Minibinder variants against an Oscillatoriales GST C-terminal domain-containing protein

A phenylalanine on one of the target's helices marks this site, with tyrosines and aliphatic side chains around it and charged residues nearby. The target is a GST C-terminal domain-containing protein from Oscillatoriales, possibly just one domain of it. All structures and changes in binding here come from computation, not measurement.

Target sequence: MISFYQRLQKIKEKPGLYIGYPSVSDLFIFLCGYRRACQDMGLTLSDEELQFHEFQPWLQKRFRLSTSASWAKIILLYSSDENHAFQMFFELLEEFLKSRSQIDKIGEKLEEKQIVQTSFS

Starting minibinder, 73 residues: QKLSKKEEFERKMFLYFKFYYLFLKYGLDPTAEEIKKFANFIEKKKGNYSIKFLFSLSIKELDKFFEEFLKEQ

In silico complex, binder last:
């Protein structure tokens, strides 16, 4: 099975095939259906899906919002229309992934230091 | 060209994701059995369609099948 982010890229490339047109609101509904389908099939969350769950709180912090609105509605609020918001989602997703990569690199350095200290035991 | 077993499985999975999306877009809260009913509806009404053909249908084309399915429920 292709990865979660590879699946998002396929939707970005051919939105008519999956959601009809480039719409952030329809993308959100599609991803809700995706999660429901995986649950019903007994599929566990992949590492990428678990990481993507952090996108919502990350986005709220990025825009300094304390709202119950979904990431789709937040992005739409800062966009001219559904199509613009669809493009903005992928731009913000890229920013999110970059920020997670930097945190992972810091975590790897800390684990390496702890492994060295633990190895004397 | 023939699909590999991996590509066929992936397209089948994506097709089911589209089915869940259609139910949710119509404000329905489907069970897995209701999803299977829709899949069976397509298979019975349209015959032995290949996964490649069904996957190639746009969401608008699948929506027409879904509307027919809802009328027959």
């Amino acid at each position: 099975m292709i990865s979660f982010y590879q699946r998002l890229q396929k939707i970005k490339e051919k939105p008519g095939l999956y959601i009809g047109y480039p719409s952030v609101s329809d993308l959100f509904i599609f991803l809700c259906g995706y999660r429901r389908a995986c649950q019903d099939m007994g599929l566990t969350l992949s590492d990428e899906e678990l990481q993507f769950h952090e996108f919502q709180p990350w986005l709220q912090k990025r825009f300094r919002l304390s709202t119950s609105a979904s990431w789709a509605k937040i992005i739409l609020l800062y966009s001219s229309d559904e199509n613009h918001a669809f493009q903005m989602f992928f731009e913000l997703l890229e920013e999110f992934l970059k920020s997670r990569s930097q945190i992972d690199k810091i975590g790897e350095k800390l684990e390496e230091k702890q492994i060295v200290q633990t190895s004397f035991s | 060209q023939k699909l590999s077993k991996k590509e066929e499985f992936e397209r089948k999975m994506f097709l089911y994701f589209k089915f869940y999306y259609l139910f949710l877009k119509y404000g329905l809260d489907p069970t897995a059995e209701e999803i299977k009913k829709f899949a069976n509806f397509i298979e019975k009404k349209k015959g032995n369609y290949s996964i490649k053909f069904l996957f190639s249908l746009s969401i608008k084309e699948l929506d027409k099948f879904f509307e027919e399915f809802l009328k027959e429920q």

That phenylalanine is target Phe30, and the binder's first helix meets it with Phe14, Phe17 and Tyr21. Each variant carries mutations in the binder and is compared with the template, the best design so far.

Variant 1, p.Asn48Lys, leaves predicted affinity about the same. Neither side chain makes steady contact with the target from this spot in helix 2, so the added charge presumably has little to act on. The template stays.

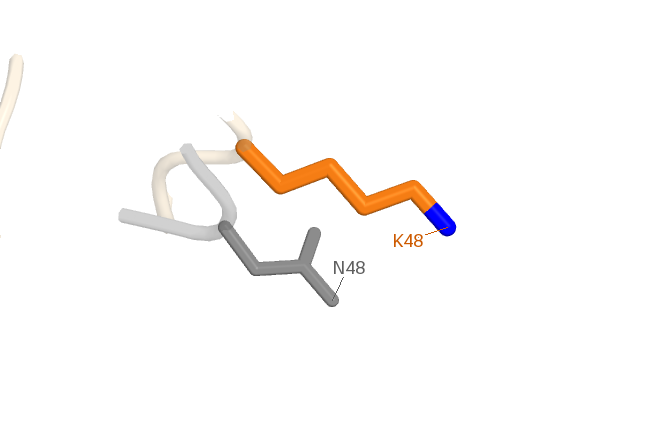
The p.Asn48Lys mutation, old side chain gray and new orange, with no target residue (blue in other close-ups) near enough to draw. Here and below, any dashes link polar atoms that lie close in one sampled model; the text goes by what most predictions agree on, which may be fewer bonds.

Variant 2 pairs p.Met13Ile with p.Ile59Thr and is far less likely to bind, by the model. Binder residue 13 moves from target Met41 to Met1. In helix 4, Ile59 rests against target Tyr18 and Ile19 and shares a backbone hydrogen bond with Gly16, whereas threonine bonds to the backbone of target Gly20. The salt bridge from binder Lys25 to target Asp26 also disappears. Lost hydrophobic packing is a plausible cause, though either mutation could be responsible.

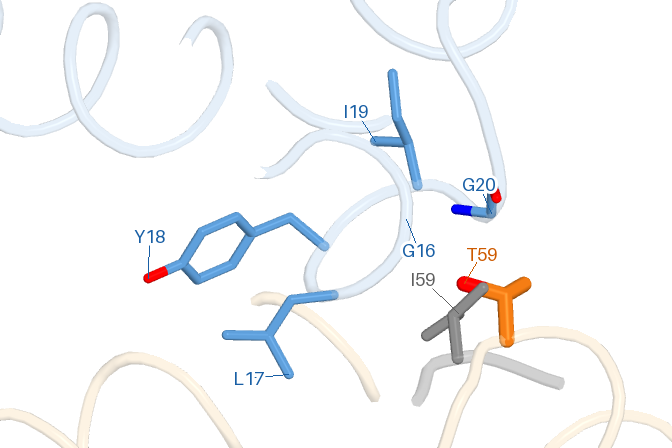
The p.Ile59Thr mutation beside target Gly16 through Gly20.

With p.Glu10Trp and p.Tyr21His, variant 3 has much lower predicted affinity. In the template, binder Glu10 forms a salt bridge with target Arg7, while binder Tyr21 lies against target Ile19, Ile29 and Phe30 and hydrogen-bonds to Asp26. The variant cannot be placed reliably, so its contacts are unknown. Tryptophan lacks the charge and histidine is smaller and more polar than tyrosine, and either may matter.

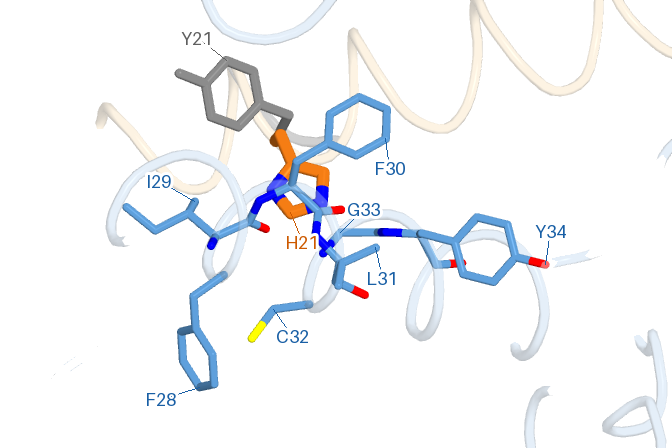
The p.Tyr21His mutation with target Ile29, Phe30 and Gly33.

Variant 4 carries p.Leu57Thr and p.Ile59Gly, and predicted affinity falls steeply. No trustworthy pose emerges. Binder Leu57, in a loop, only grazes target Leu17, but glycine at 59 removes the side chain that covers target Tyr18 and Ile19 and may loosen helix 4. This suggests a role for Ile59 without isolating it.

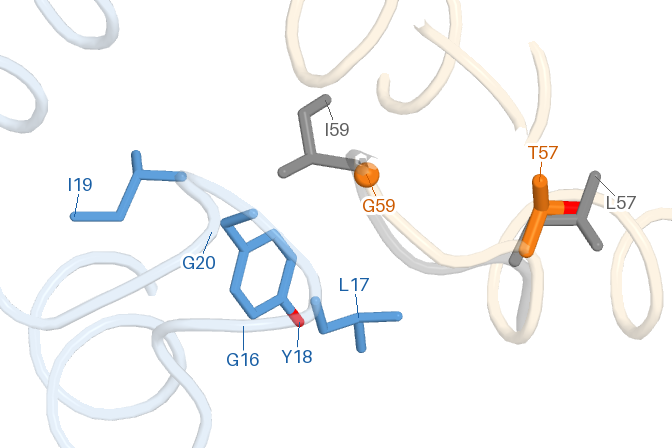
The p.Ile59Gly and p.Leu57Thr mutations near target Leu17, Tyr18 and Ile19.

Variant 5, p.Tyr16Phe with p.Phe17His, is much less likely to bind in the model. Either ring at binder position 16 touches target Met41. Binder Phe17 sits among target Arg7, Phe30, Tyr34, Ala37 and Cys38. Histidine hydrogen-bonds to the backbone of target Phe30 and Tyr34 but no longer reaches Arg7, Ala37 or Cys38. Polar bonds may be a poor exchange for filling this largely nonpolar pocket.

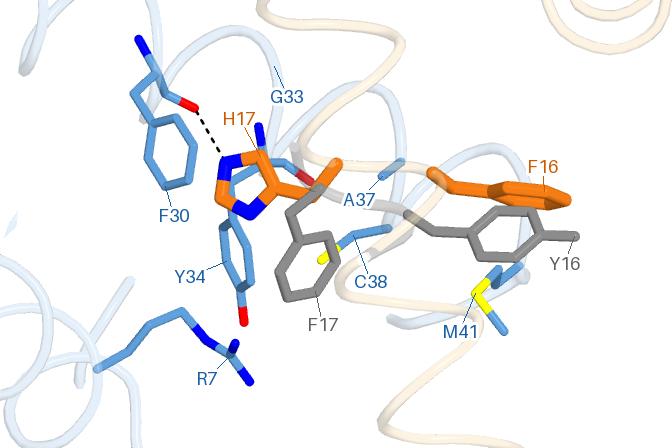
The p.Phe17His and p.Tyr16Phe mutations with target Phe30, Tyr34, Ala37 and Met41.

Variant 6 is p.Lys18Met alone, and its predicted affinity is higher. Methionine keeps the lysine's contact with target Tyr18 but gives up its packing and hydrogen bond with target Leu17. Binder Phe14 now reaches target Ile11, and the backbone bond of binder Ile59 shifts from target Gly16 to Leu17. An uncharged chain is probably easier to bury beside the aromatic ring. This becomes the template.

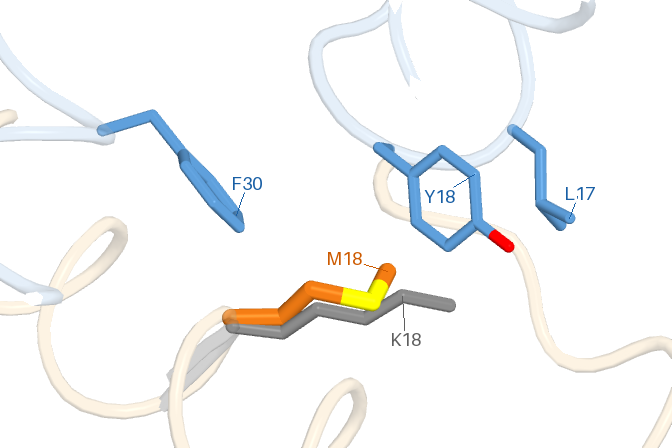
The p.Lys18Met mutation beside target Leu17, Tyr18 and Phe30.

Variant 7 adds p.Ile35Val and p.Phe55Tyr, and the model finds it more likely to bind. Neither position, in helices 2 and 3 respectively, holds a steady target contact in the template or the variant. The contacts do not explain the gain, and both mutations carry forward together.

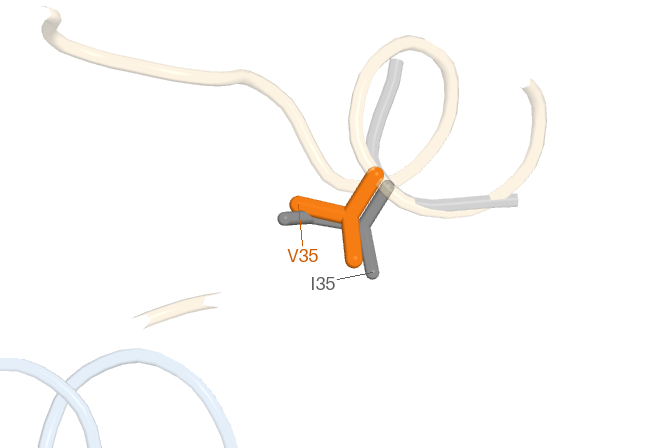
The p.Ile35Val mutation, with no target residue close enough to show.

For variant 8, p.Arg11Glu plus p.Phe17Glu, predicted affinity is far lower. Binder position 11 has no steady partner either way. Glu17 forms a salt bridge with target Arg7 and still touches Phe30 and Tyr34, but loses the ring's contacts with target Ala37, Cys38 and Met41. The bridge probably cannot repay the cost of burying a carboxylate, in keeping with the histidine result.

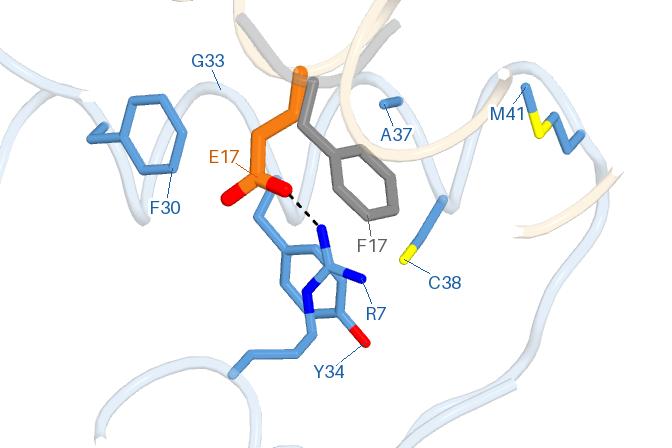
The p.Phe17Glu mutation among target Arg7, Phe30, Tyr34 and Cys38.

Variant 9 combines p.Met13Thr and p.Phe14Gly, with little change in predicted affinity. Threonine keeps target Met1 and loses Met41. Binder Phe14 spans target Arg7, Lys10, Ile11, Tyr18 and Phe30, whereas glycine merely brushes Arg7. The ring thus seems dispensable here: a broad contact need not be an important one. Neither mutation is kept.

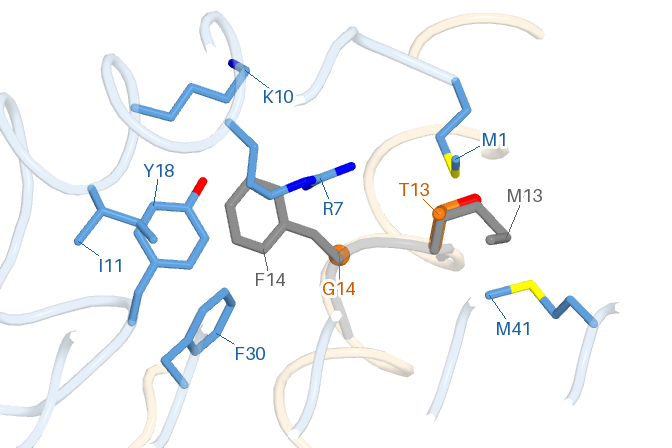
The p.Phe14Gly and p.Met13Thr mutations with target Met1, Arg7, Tyr18 and Met41.

By the model, p.Met13Arg and p.Tyr21Asp make variant 10 far less likely to bind. Its placement is too uncertain to give contacts. In the template, binder Met13 touches target Met1 and Met41, and binder Tyr21 hydrogen-bonds to target Asp26 and the Ile19 backbone. Aspartate would remove the ring's packing and could repel Asp26, although the arginine may share the blame.

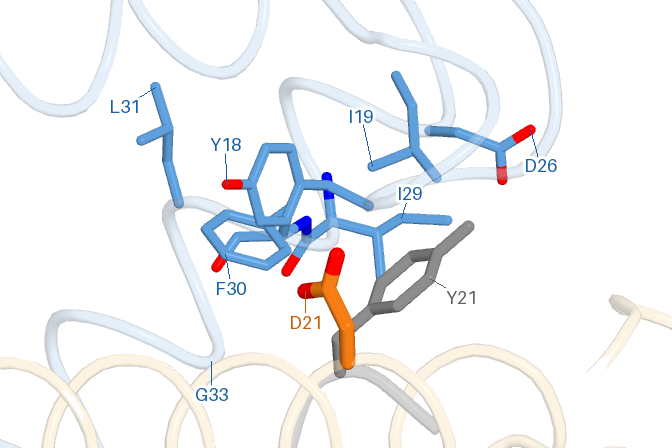
The p.Tyr21Asp mutation with target Ile19, Asp26, Ile29 and Phe30.

Variant 11 has p.Phe14Met and p.Met18Arg, and predicted affinity holds about level. Binder Met14 retains only target Arg7 and Tyr18 from the ring's partners. Binder Arg18 stays against target Tyr18 and restores the bond that lysine made to the Leu17 backbone. A positive charge is therefore tolerable at 18, at least alongside Met14, so charge alone may not explain variant 6. The template is unchanged.

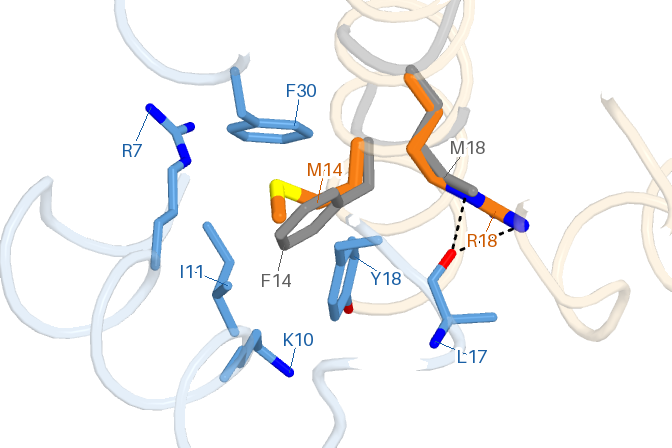
The p.Phe14Met and p.Met18Arg mutations near target Arg7, Leu17 and Tyr18.

Variant 12, p.Arg11Gln, has lower predicted affinity. Neither residue engages the target steadily. Elsewhere, binder Phe14 loses target Lys10 and Ile11, binder Tyr21 loses its packing against target Asp26, and binder Met18 gains target Phe30. The effect looks indirect, perhaps through how helix 1 is seated.

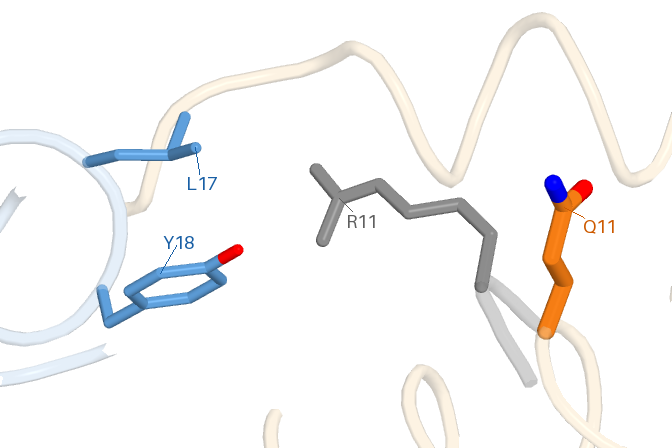
The p.Arg11Gln mutation with target Leu17 and Tyr18.

In variant 13, p.Leu24Asp and p.Ala32Val lower predicted affinity sharply. Binder Leu24 lies against target Cys32 in the template, and binder Ala32 against target Asp40, but the variant yields no dependable arrangement. A charge replacing the leucine's nonpolar contact, or crowding by the branched valine, could account for this.

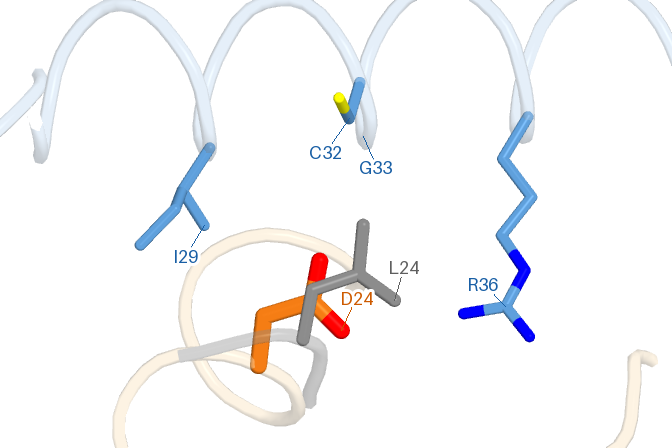
The p.Leu24Asp mutation beside target Ile29, Cys32, Gly33 and Arg36.

Variant 14 contains only p.Leu57Arg and is much less likely to bind, according to the model. Both side chains just skim target Leu17, so the local contact explains little. Farther off, binder Tyr21 loses its bond to the target Ile19 backbone, and binder Lys25 its salt bridge to target Asp26. The leucine may help hold the binder in shape, which would also fit variant 4.

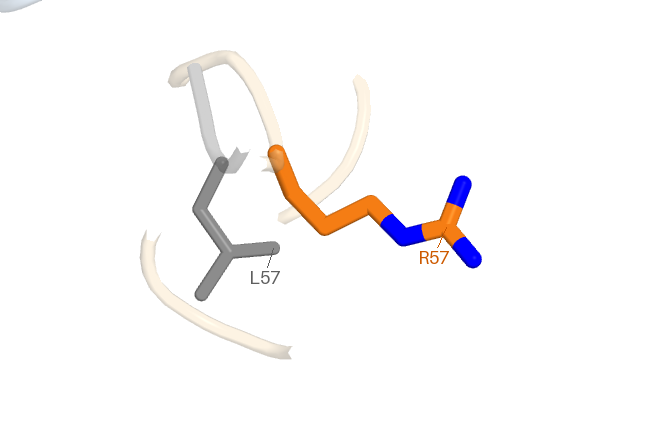
The p.Leu57Arg mutation, with no target residue within drawing range.

Variant 15, with p.Glu33Lys and p.Asn48Gly, is modelled as about equally likely to bind. These helix 2 positions lack steady target contacts before and after, which may be why even a charge reversal is tolerated. The template stays.

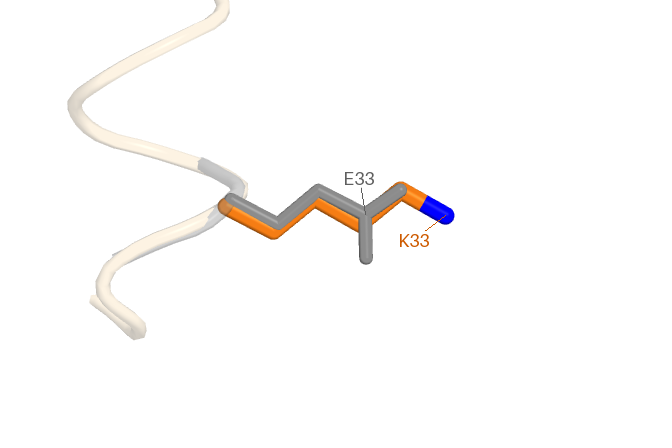
The p.Glu33Lys mutation, with no target residue near enough to appear.

Variant 16 brings together p.Phe9Tyr and p.Phe14Met, and predicted affinity is higher. Binder Tyr9 touches target Met1 as the phenylalanine does. Binder Met14 again keeps only target Arg7 and Tyr18, and binder Glu10 lets go of target Met1. No new contact accounts for the gain. Met14 gives no net benefit when paired with Arg18, but neither mutation is tested alone, so the credit stays with the pair. Both are kept.

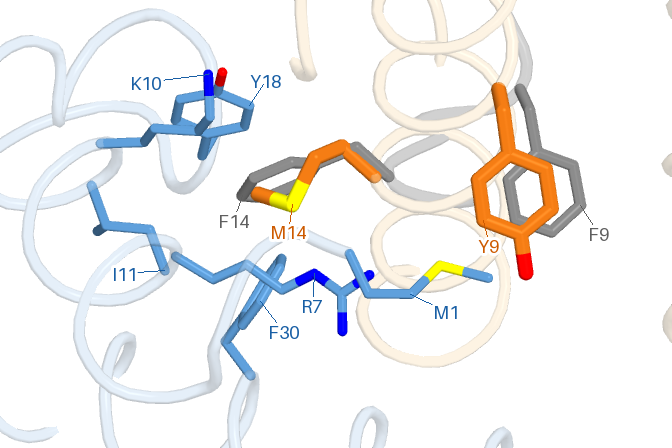
The p.Phe14Met and p.Phe9Tyr mutations with target Met1, Arg7, Tyr18 and Phe30.

Variant 16 is the best design overall, carrying p.Phe9Tyr, p.Phe14Met, p.Lys18Met, p.Ile35Val and p.Phe55Tyr. Its predicted affinity is far higher than that of the starting design, and its interface is modelled with confidence.

Final sequence: QKLSKKEEYERKMMLYFMFYYLFLKYGLDPTAEEVKKFANFIEKKKGNYSIKFLYSLSIKELDKFFEEFLKEQ

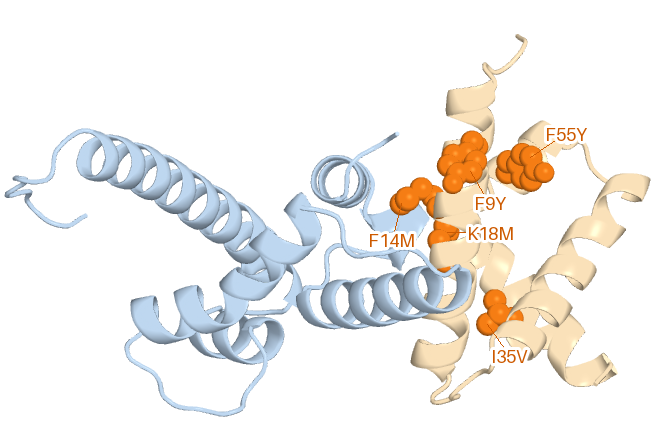
The final complex, target pale blue and binder pale orange, with side chains that differ from the start as orange spheres.

For this target, the predictions favor a binder helix with Phe17 in the pocket formed by target Phe30, Tyr34, Ala37 and Cys38, and binder Tyr21 offering both a ring and hydrogen bonds to target Ile19 and Asp26. They also favor nonpolar binder Leu24 and Ile59 on the flanks and a small Ala32, though the evidence for all these positions comes from paired mutations. Binder Glu10, Lys25 and Asp29 supply salt bridges to target Arg7, Asp26 and Arg36 respectively, and binder Tyr20 bonds to target Asp40, but none is tested separately.

In the binder, methionine is favored over lysine at 18, as are the pairs Tyr9 with Met14 and Val35 with Tyr55, while positions 14, 33 and 48 appear tolerant. The predictions argue against polar or charged replacements at 17, 21 and 24, against shrinking Ile59, and against assuming that Arg11 and Leu57 are free to change because they hardly meet the target.